A minibinder against a 3-keto-disaccharide hydrolase domain

A leucine on a strand of the target, a 3-keto-disaccharide hydrolase domain-containing protein from Bacteroidales, lay against both the first strand and the second helix of a 76-residue minibinder. All structures and binding effects described here were computed, and none was measured.

Target sequence: MKKLLVALFALGTLTANAQTFKDTFDSNSMGWTEISGKDGEAVIKEGVMHLEGKKSGGLSLLGGVKDASEIMTHCFTNIDVQKNFEIKCKANVKKINENNMVGIVLDYLDDRNFMLFAIDDKQAYFLQYRDGDLVGAAKNLLKVTKKKDTRFDFSIKSTYKKLEFFVNGMLALELRYRDLISNGVGFYTYGAQVADFDDLELIQ

Starting binder: MSRSSFRVDLDFSDGFIPFSSEELRRRFFEIARRAGLRPDGASYDPDRKVLRLEFPDEASSRVFQRNEFPRFLREL

The two are predicted to dock like this:
């Protein structure tokens, strides 16, 4: 059984307070959008946010193109995006390969306006959409110690100078600062993927 | 009036493209055409770090941007 914890942290007489909000997905306490459909789902169950995308995409034997599933859920937070913050979570996937992804969403206003930080089996990716257009992108190789990890600790740190994406404690992407317009955050899968997200932390 | 391409300009400041604009265009065309799309062009301005992708219409660009760009980005 996972519990929602709210932590106020203060040390000494001169230490600034750090604010931590946690979601352990014992209930839908943050107002997460849930999805239920034949092509995939995003649902809080059994103490996790469970995402499942069913369509792998790719080319058919007849040369056609199949659409890959994209599953994205979100909630709106109380983070002041104009100040420093960190978002952290854990993800556990069934399988990771070159045809699927798992990640977290930042700066979500709607499904035409968001930032995405995601991984496949070899690389980390950043994608930024504005008004339905892809306006920014980056990638970097993941440093992995095992062939097929299925458990990932994700972190994004936002400061006035940069955005940093960490995977299992290792810096995967370092990006110059970009204006954030929303306090929406979320989870994401691409392709045929099953991912359970848990232990969300919002630190500011 | 002649038809103009639908252009998508990507801030690629934090990325690296290890090959020429000619090779970039060829890779973009290969991936887009495999996806059943009709690309019009691709270029990279290394001074401004802007990746430009060109399509005949908005609908084609949106399919590529949402469904095929991860594969394209993986191969850059």
């Amino acid at each position: 059984m996972k519990k929602l914890l709210v932590a106020l942290f203060a040390l000494g007489t001169l230490t600034a307070n750090a604010q931590t909000f946690k979601d352990t997905f014992d209930s839908n306490s943050m107002g997460w959008t849930e999805i239920s459909g034949k092509d995939g789902e995003a649902v809080i169950k059994e103490g996790v946010m469970h995402l499942e995308g069913k369509k792998s995409g790719g080319l058919s034997l007849l040369g056609g193109v199949k659409d890959a599933s994209e599953i994205m859920t979100h909630c709106f937070t109380n983070i002041d995006v104009q100040k420093n913050f960190e978002i952290k979570c854990k993800a556990n996937v069934k399988k990771i390969n070159e045809n699927n992804m798992v990640g977290i969403v930042l700066d979500y206003l709607d499904d035409r306006n968001f930032m995405l930080f995601a991984i496949d089996d070899k690389q980390a990716y950043f994608l930024q959409y504005r008004d339905g257009d892809l306006v920014g992108a980056a990638k970097n190789l993941l440093k992995v110690t095992k062939k097929k990890d299925t458990r990932f600790d994700f972190s994004i740190k936002s400061t006035y100078k940069k955005l940093e994406f960490f995977v299992n404690g290792m810096l995967a992407l370092e990006l110059r600062y970009r204006d954030l317009i929303s306090n929406g955050v979320g989870f994401y899968t691409y392709g045929a993927q099953v991912a359970d997200f848990d232990d969300l932390e919002l630190i500011q | 009036m002649s038809r103009s391409s639908f252009r998508v300009d990507l801030d690629f400041s934090d990325g690296f493209i290890p090959f020429s604009s000619e090779e970039l265009r060829r890779r973009f065309f290969e991936i887009a055409r495999r996806a059943g799309l009709r690309p019009d062009g691709a270029s990279y301005d290394p001074d401004r770090k802007v990746l430009r992708l060109e399509f005949p219409d908005e609908a084609s660009s949106r399919v590529f941007q949402r469904n095929e760009f991860p594969r394209f980005l993986r191969e850059l």

Each mutant was compared with the parent sequence, meaning the best design up to that point.

The first swap, R62Y, replaced a second-helix arginine that formed a salt bridge with target D133 and hydrogen bonds to the backbone of D131 and G132. It was predicted to impair binding. The tyrosine found no lasting partner, suggesting that this acidic patch suited arginine's charge and reach.

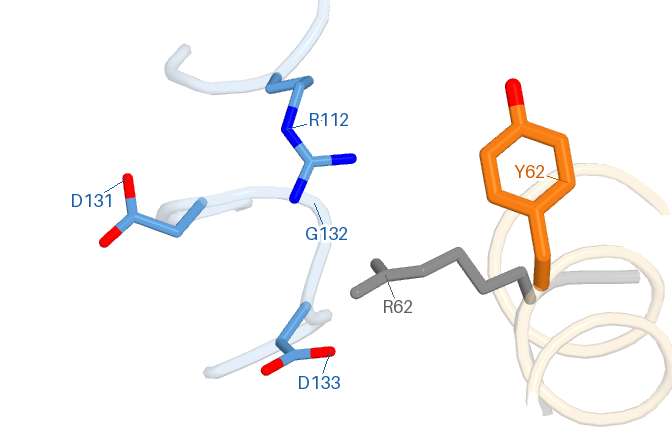
R62Y near target R112, D131, G132 and D133, with the old side chain gray, the new one orange and target residues blue. Here and below, any dashes link polar atoms that lie close in one sampled model; some don't hold up in repeat predictions, and the text doesn't count them.

Farther along that helix, R74H altered a residue that paired with target D120 and D121 and rested against E98 and Y125. The mutant underperformed in silico. Histidine still touched Y125 and hydrogen-bonded to D120, but this probably did not repay the lost salt bridges.

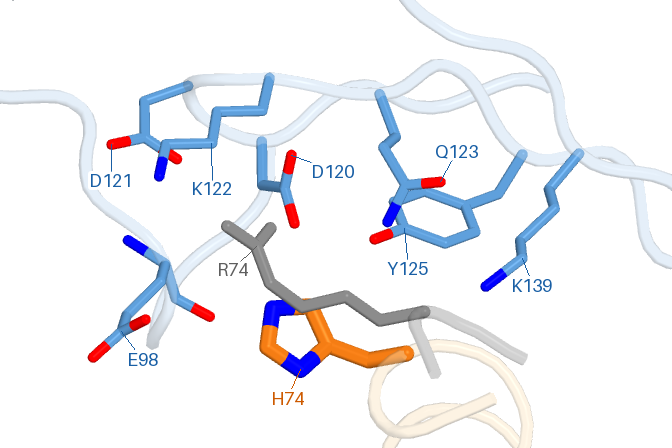
R74H beside target E98, D120, D121 and Y125.

F12L changed a loop residue that leaned on target A137. The swap was predicted to be advantageous and was kept. Leucine touched the same alanine, so the contacts did not explain the gain.

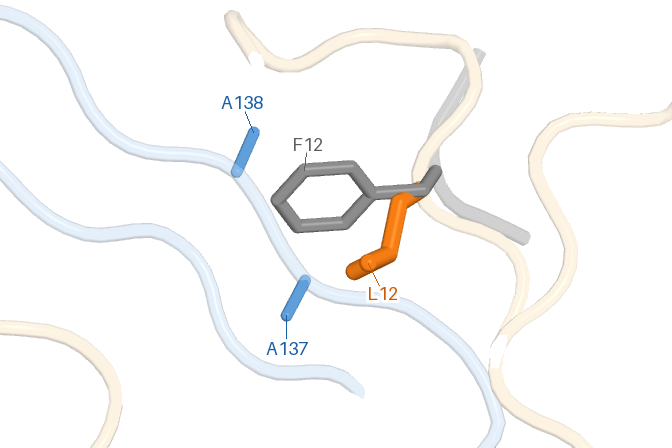
F12L next to target A137 and A138.

R74H was then tried in the new parent sequence, where the arginine contacted target E98, Q123 and Y125 without salt bridges. It was inferior by the score. Histidine hydrogen-bonded to D120 and Y125 but no longer reached E98, so length may have mattered here as well as charge.

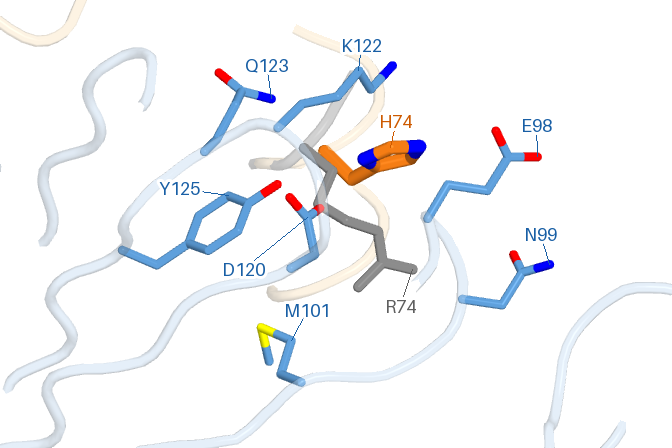
R74H among target E98, D120, Q123 and Y125.

In the binder's first strand, L10I exchanged a leucine lying against target L134, V135 and G136 for its isomer. This was predicted to stabilize the complex and was carried forward. Isoleucine retained L134 and G136 and added no partner, so the benefit may reflect the preference of beta-branched residues for strands.

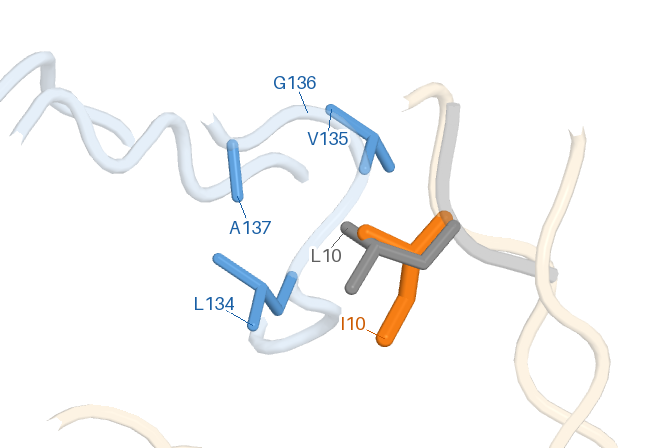
L10I along target L134, V135, G136 and A137.

F69D replaced a second-helix ring nestled among target L127, L134 and A137. The prediction was that it would be severely damaging, and the mutant could not be placed reliably on the target. Burying a carboxylate in this nonpolar patch would presumably strip away its water without supplying a countercharge.

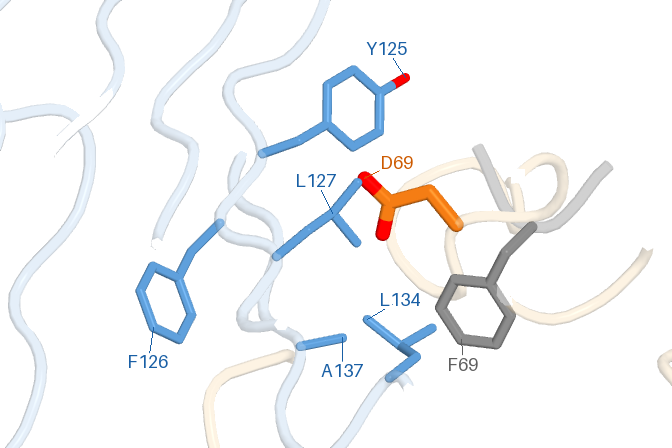
F69D laid onto the earlier design's pose, with target L127, L134 and A137.

Binder R66, also in the second helix, paired with target E70, hydrogen-bonded to the D111 backbone and lay against F114 and Y129. The swap R66W was predicted to destabilize the complex. Tryptophan preserved the aromatic contacts and bonded to the G132 backbone, which apparently could not make up for losing E70 and D111.

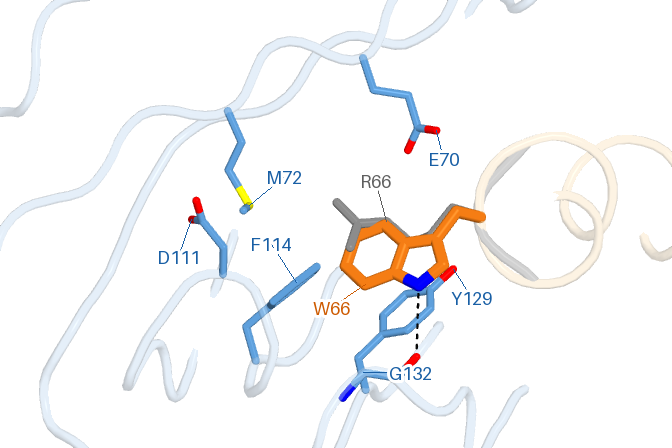
R66W with target E70, D111, F114, Y129 and G132.

D14W changed a loop aspartate that touched target L175 and formed salt bridges with R176 and R178. This mutant underperformed the parent sequence in silico. The indole lay against target F126, L175 and R178, but added surface seemed a poor trade for a negative charge beside the arginines.

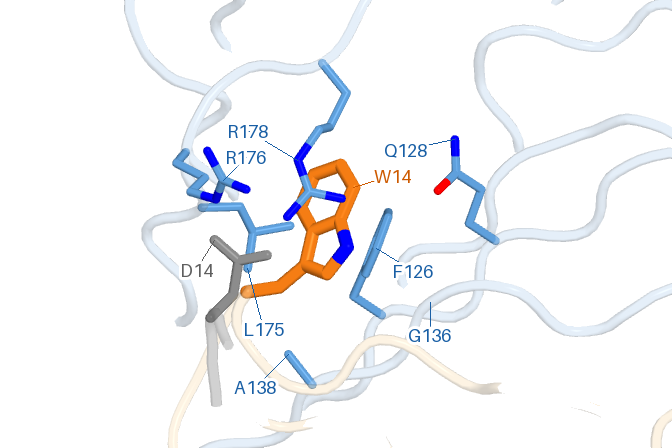
D14W near target F126, L175, R176 and R178.

Q65F replaced a second-helix glutamine that touched target L134 and hydrogen-bonded to its backbone. Binding was predicted to be greatly impaired. Phenylalanine still met L134 but could not form that bond, and neighboring binder R66 lost its hold on target D111, F114 and Y129. The amide probably helped seat this part of the helix.

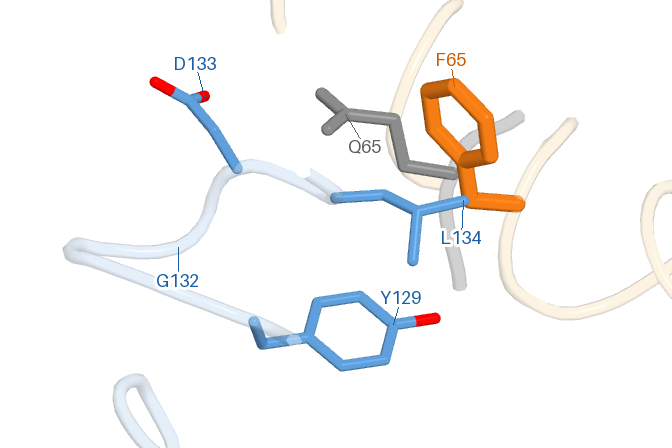
Q65F beside target Y129, D133 and L134.

P70H exchanged a second-helix proline in contact with target M101. Superior by the score, the mutant became the parent sequence. Histidine reached both M101 and Y190 of the target. The ring contact may have helped, as may the removal of a proline from a helix.

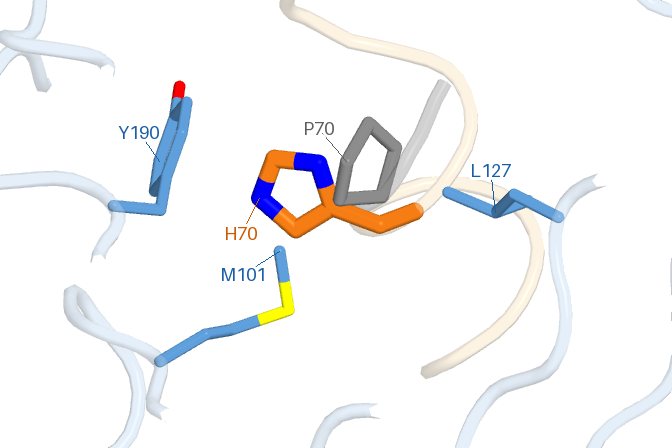
P70H with target M101, L127 and Y190.

I10K returned to the strand position resting on target L134 and G136. It was predicted to destabilize the complex markedly. The binder shifted, lysine only grazed target A137, and binder D11 lost its backbone hydrogen bonds to target V135 and A137. A nonpolar side chain here, whether leucine or isoleucine, likely held the paired strands together.

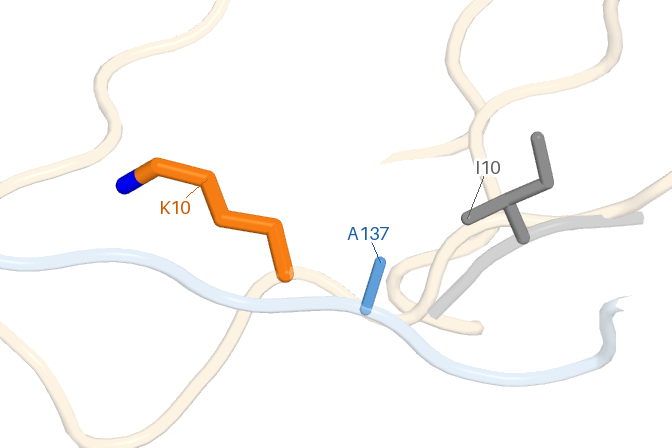
I10K near target A137, with the old binder laid onto the new pose.

G15Y and R66V came together, changing a loop glycine that brushed target A138 and the arginine that engaged target E70, D111, F114 and Y129. The pair was predicted to be highly damaging. Tyrosine settled against target A138 and K139, while valine made only glancing contacts. Loss of the arginine was the likelier cause, given R66W, although neither swap was tested alone.

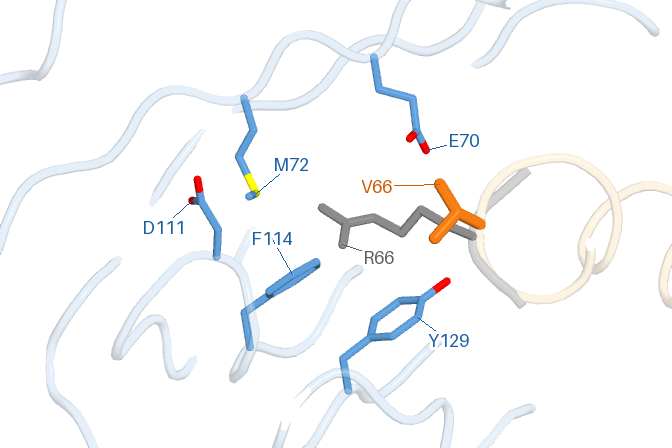
R66V with target E70, D111, F114 and Y129.

V63R and N67Q were combined in the second helix, where the valine had no stable partner and the asparagine's backbone bonded to target Y190. The mutant outperformed in silico, and both swaps were retained. Arginine touched target V65 and paired with target D67, while glutamine kept the Y190 bond, contacted target D67 and A68, and bonded to the A68 backbone. Engaging this target loop plausibly helped, though the credit could not be divided.

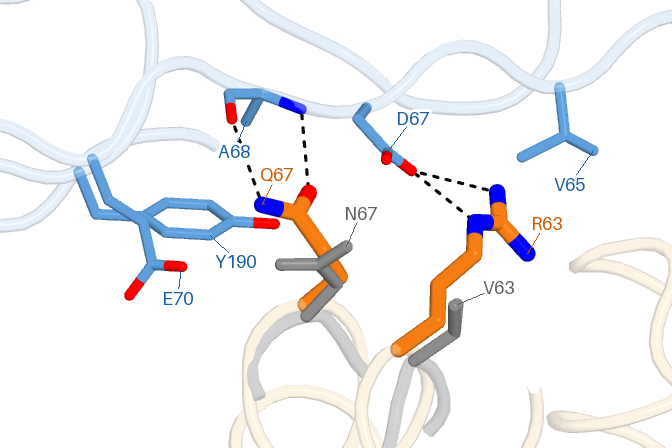
V63R and N67Q beside target V65, D67, A68 and Y190.

G15M in the loop and L24V in the first helix altered positions that had no persistent contact with the target. Together they were predicted to improve binding, and both entered the parent sequence. Methionine lay against target A138 and K139, whereas valine stayed out of contact. The methionine offered a possible explanation, but an effect of L24V within the binder could not be excluded.

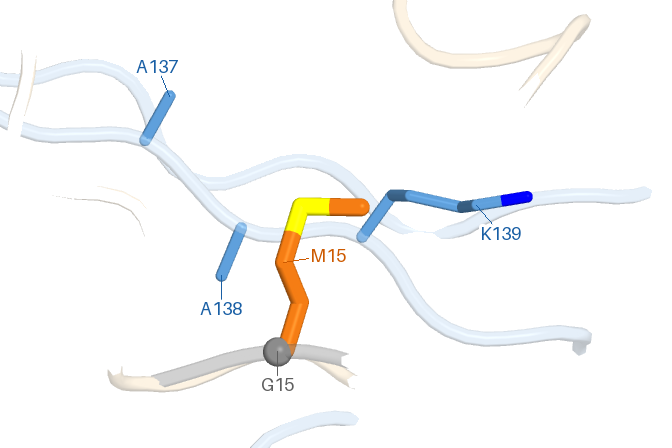
G15M next to target A137, A138 and K139.

D11Y replaced the strand aspartate whose backbone paired with target V135 and A137 and whose side chain bridged to R176. It was predicted to be tolerated, with about the same result as the parent sequence, and was not adopted. The salt bridge vanished but the strand pairing survived, suggesting that this position worked mainly through its backbone.

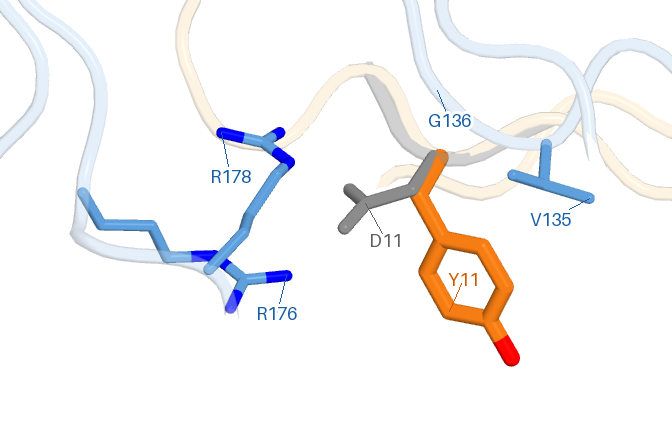
D11Y near target V135, G136, R176 and R178.

The best design overall carried L10I, F12L, G15M, L24V, V63R, N67Q and P70H. It was far superior to the starting binder by the score, and its interface was modelled with confidence.

Final binder: MSRSSFRVDIDLSDMFIPFSSEEVRRRFFEIARRAGLRPDGASYDPDRKVLRLEFPDEASSRRFQRQEFHRFLREL

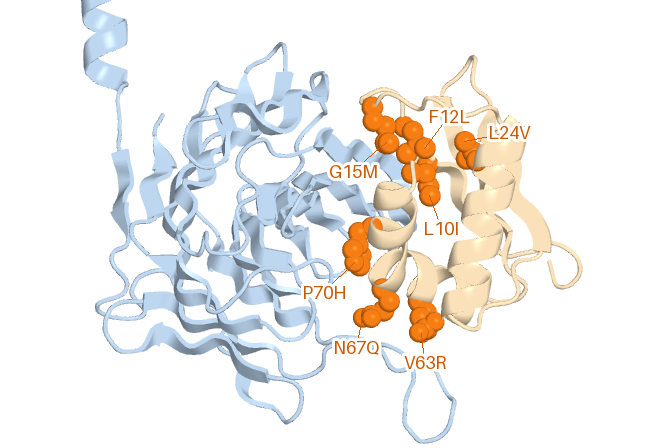
The final complex, with the target pale blue, the binder pale orange and side chains that differ from the start as orange spheres.

The predictions favored a binder that paired a strand with target V135 and A137 through the backbone of position 11, flanked by aliphatic side chains, isoleucine at 10 and leucine at 12. On the binder's second helix, they favored phenylalanine at 69 over the nonpolar patch, a hydrogen-bonding glutamine at 65, and histidine rather than proline at 70. Around this core they preferred complementary charges: arginines at binder positions 62, 66 and 74 facing target D133, E70 and D120, and aspartate at 14 facing target R176 and R178. Binder R63 with Q67, and M15 with V24, were supported only as pairs. The swaps to avoid, by these predictions, put charge at 10 or 69, or traded the polar side chains at 14, 62, 65, 66 and 74 for aromatic rings.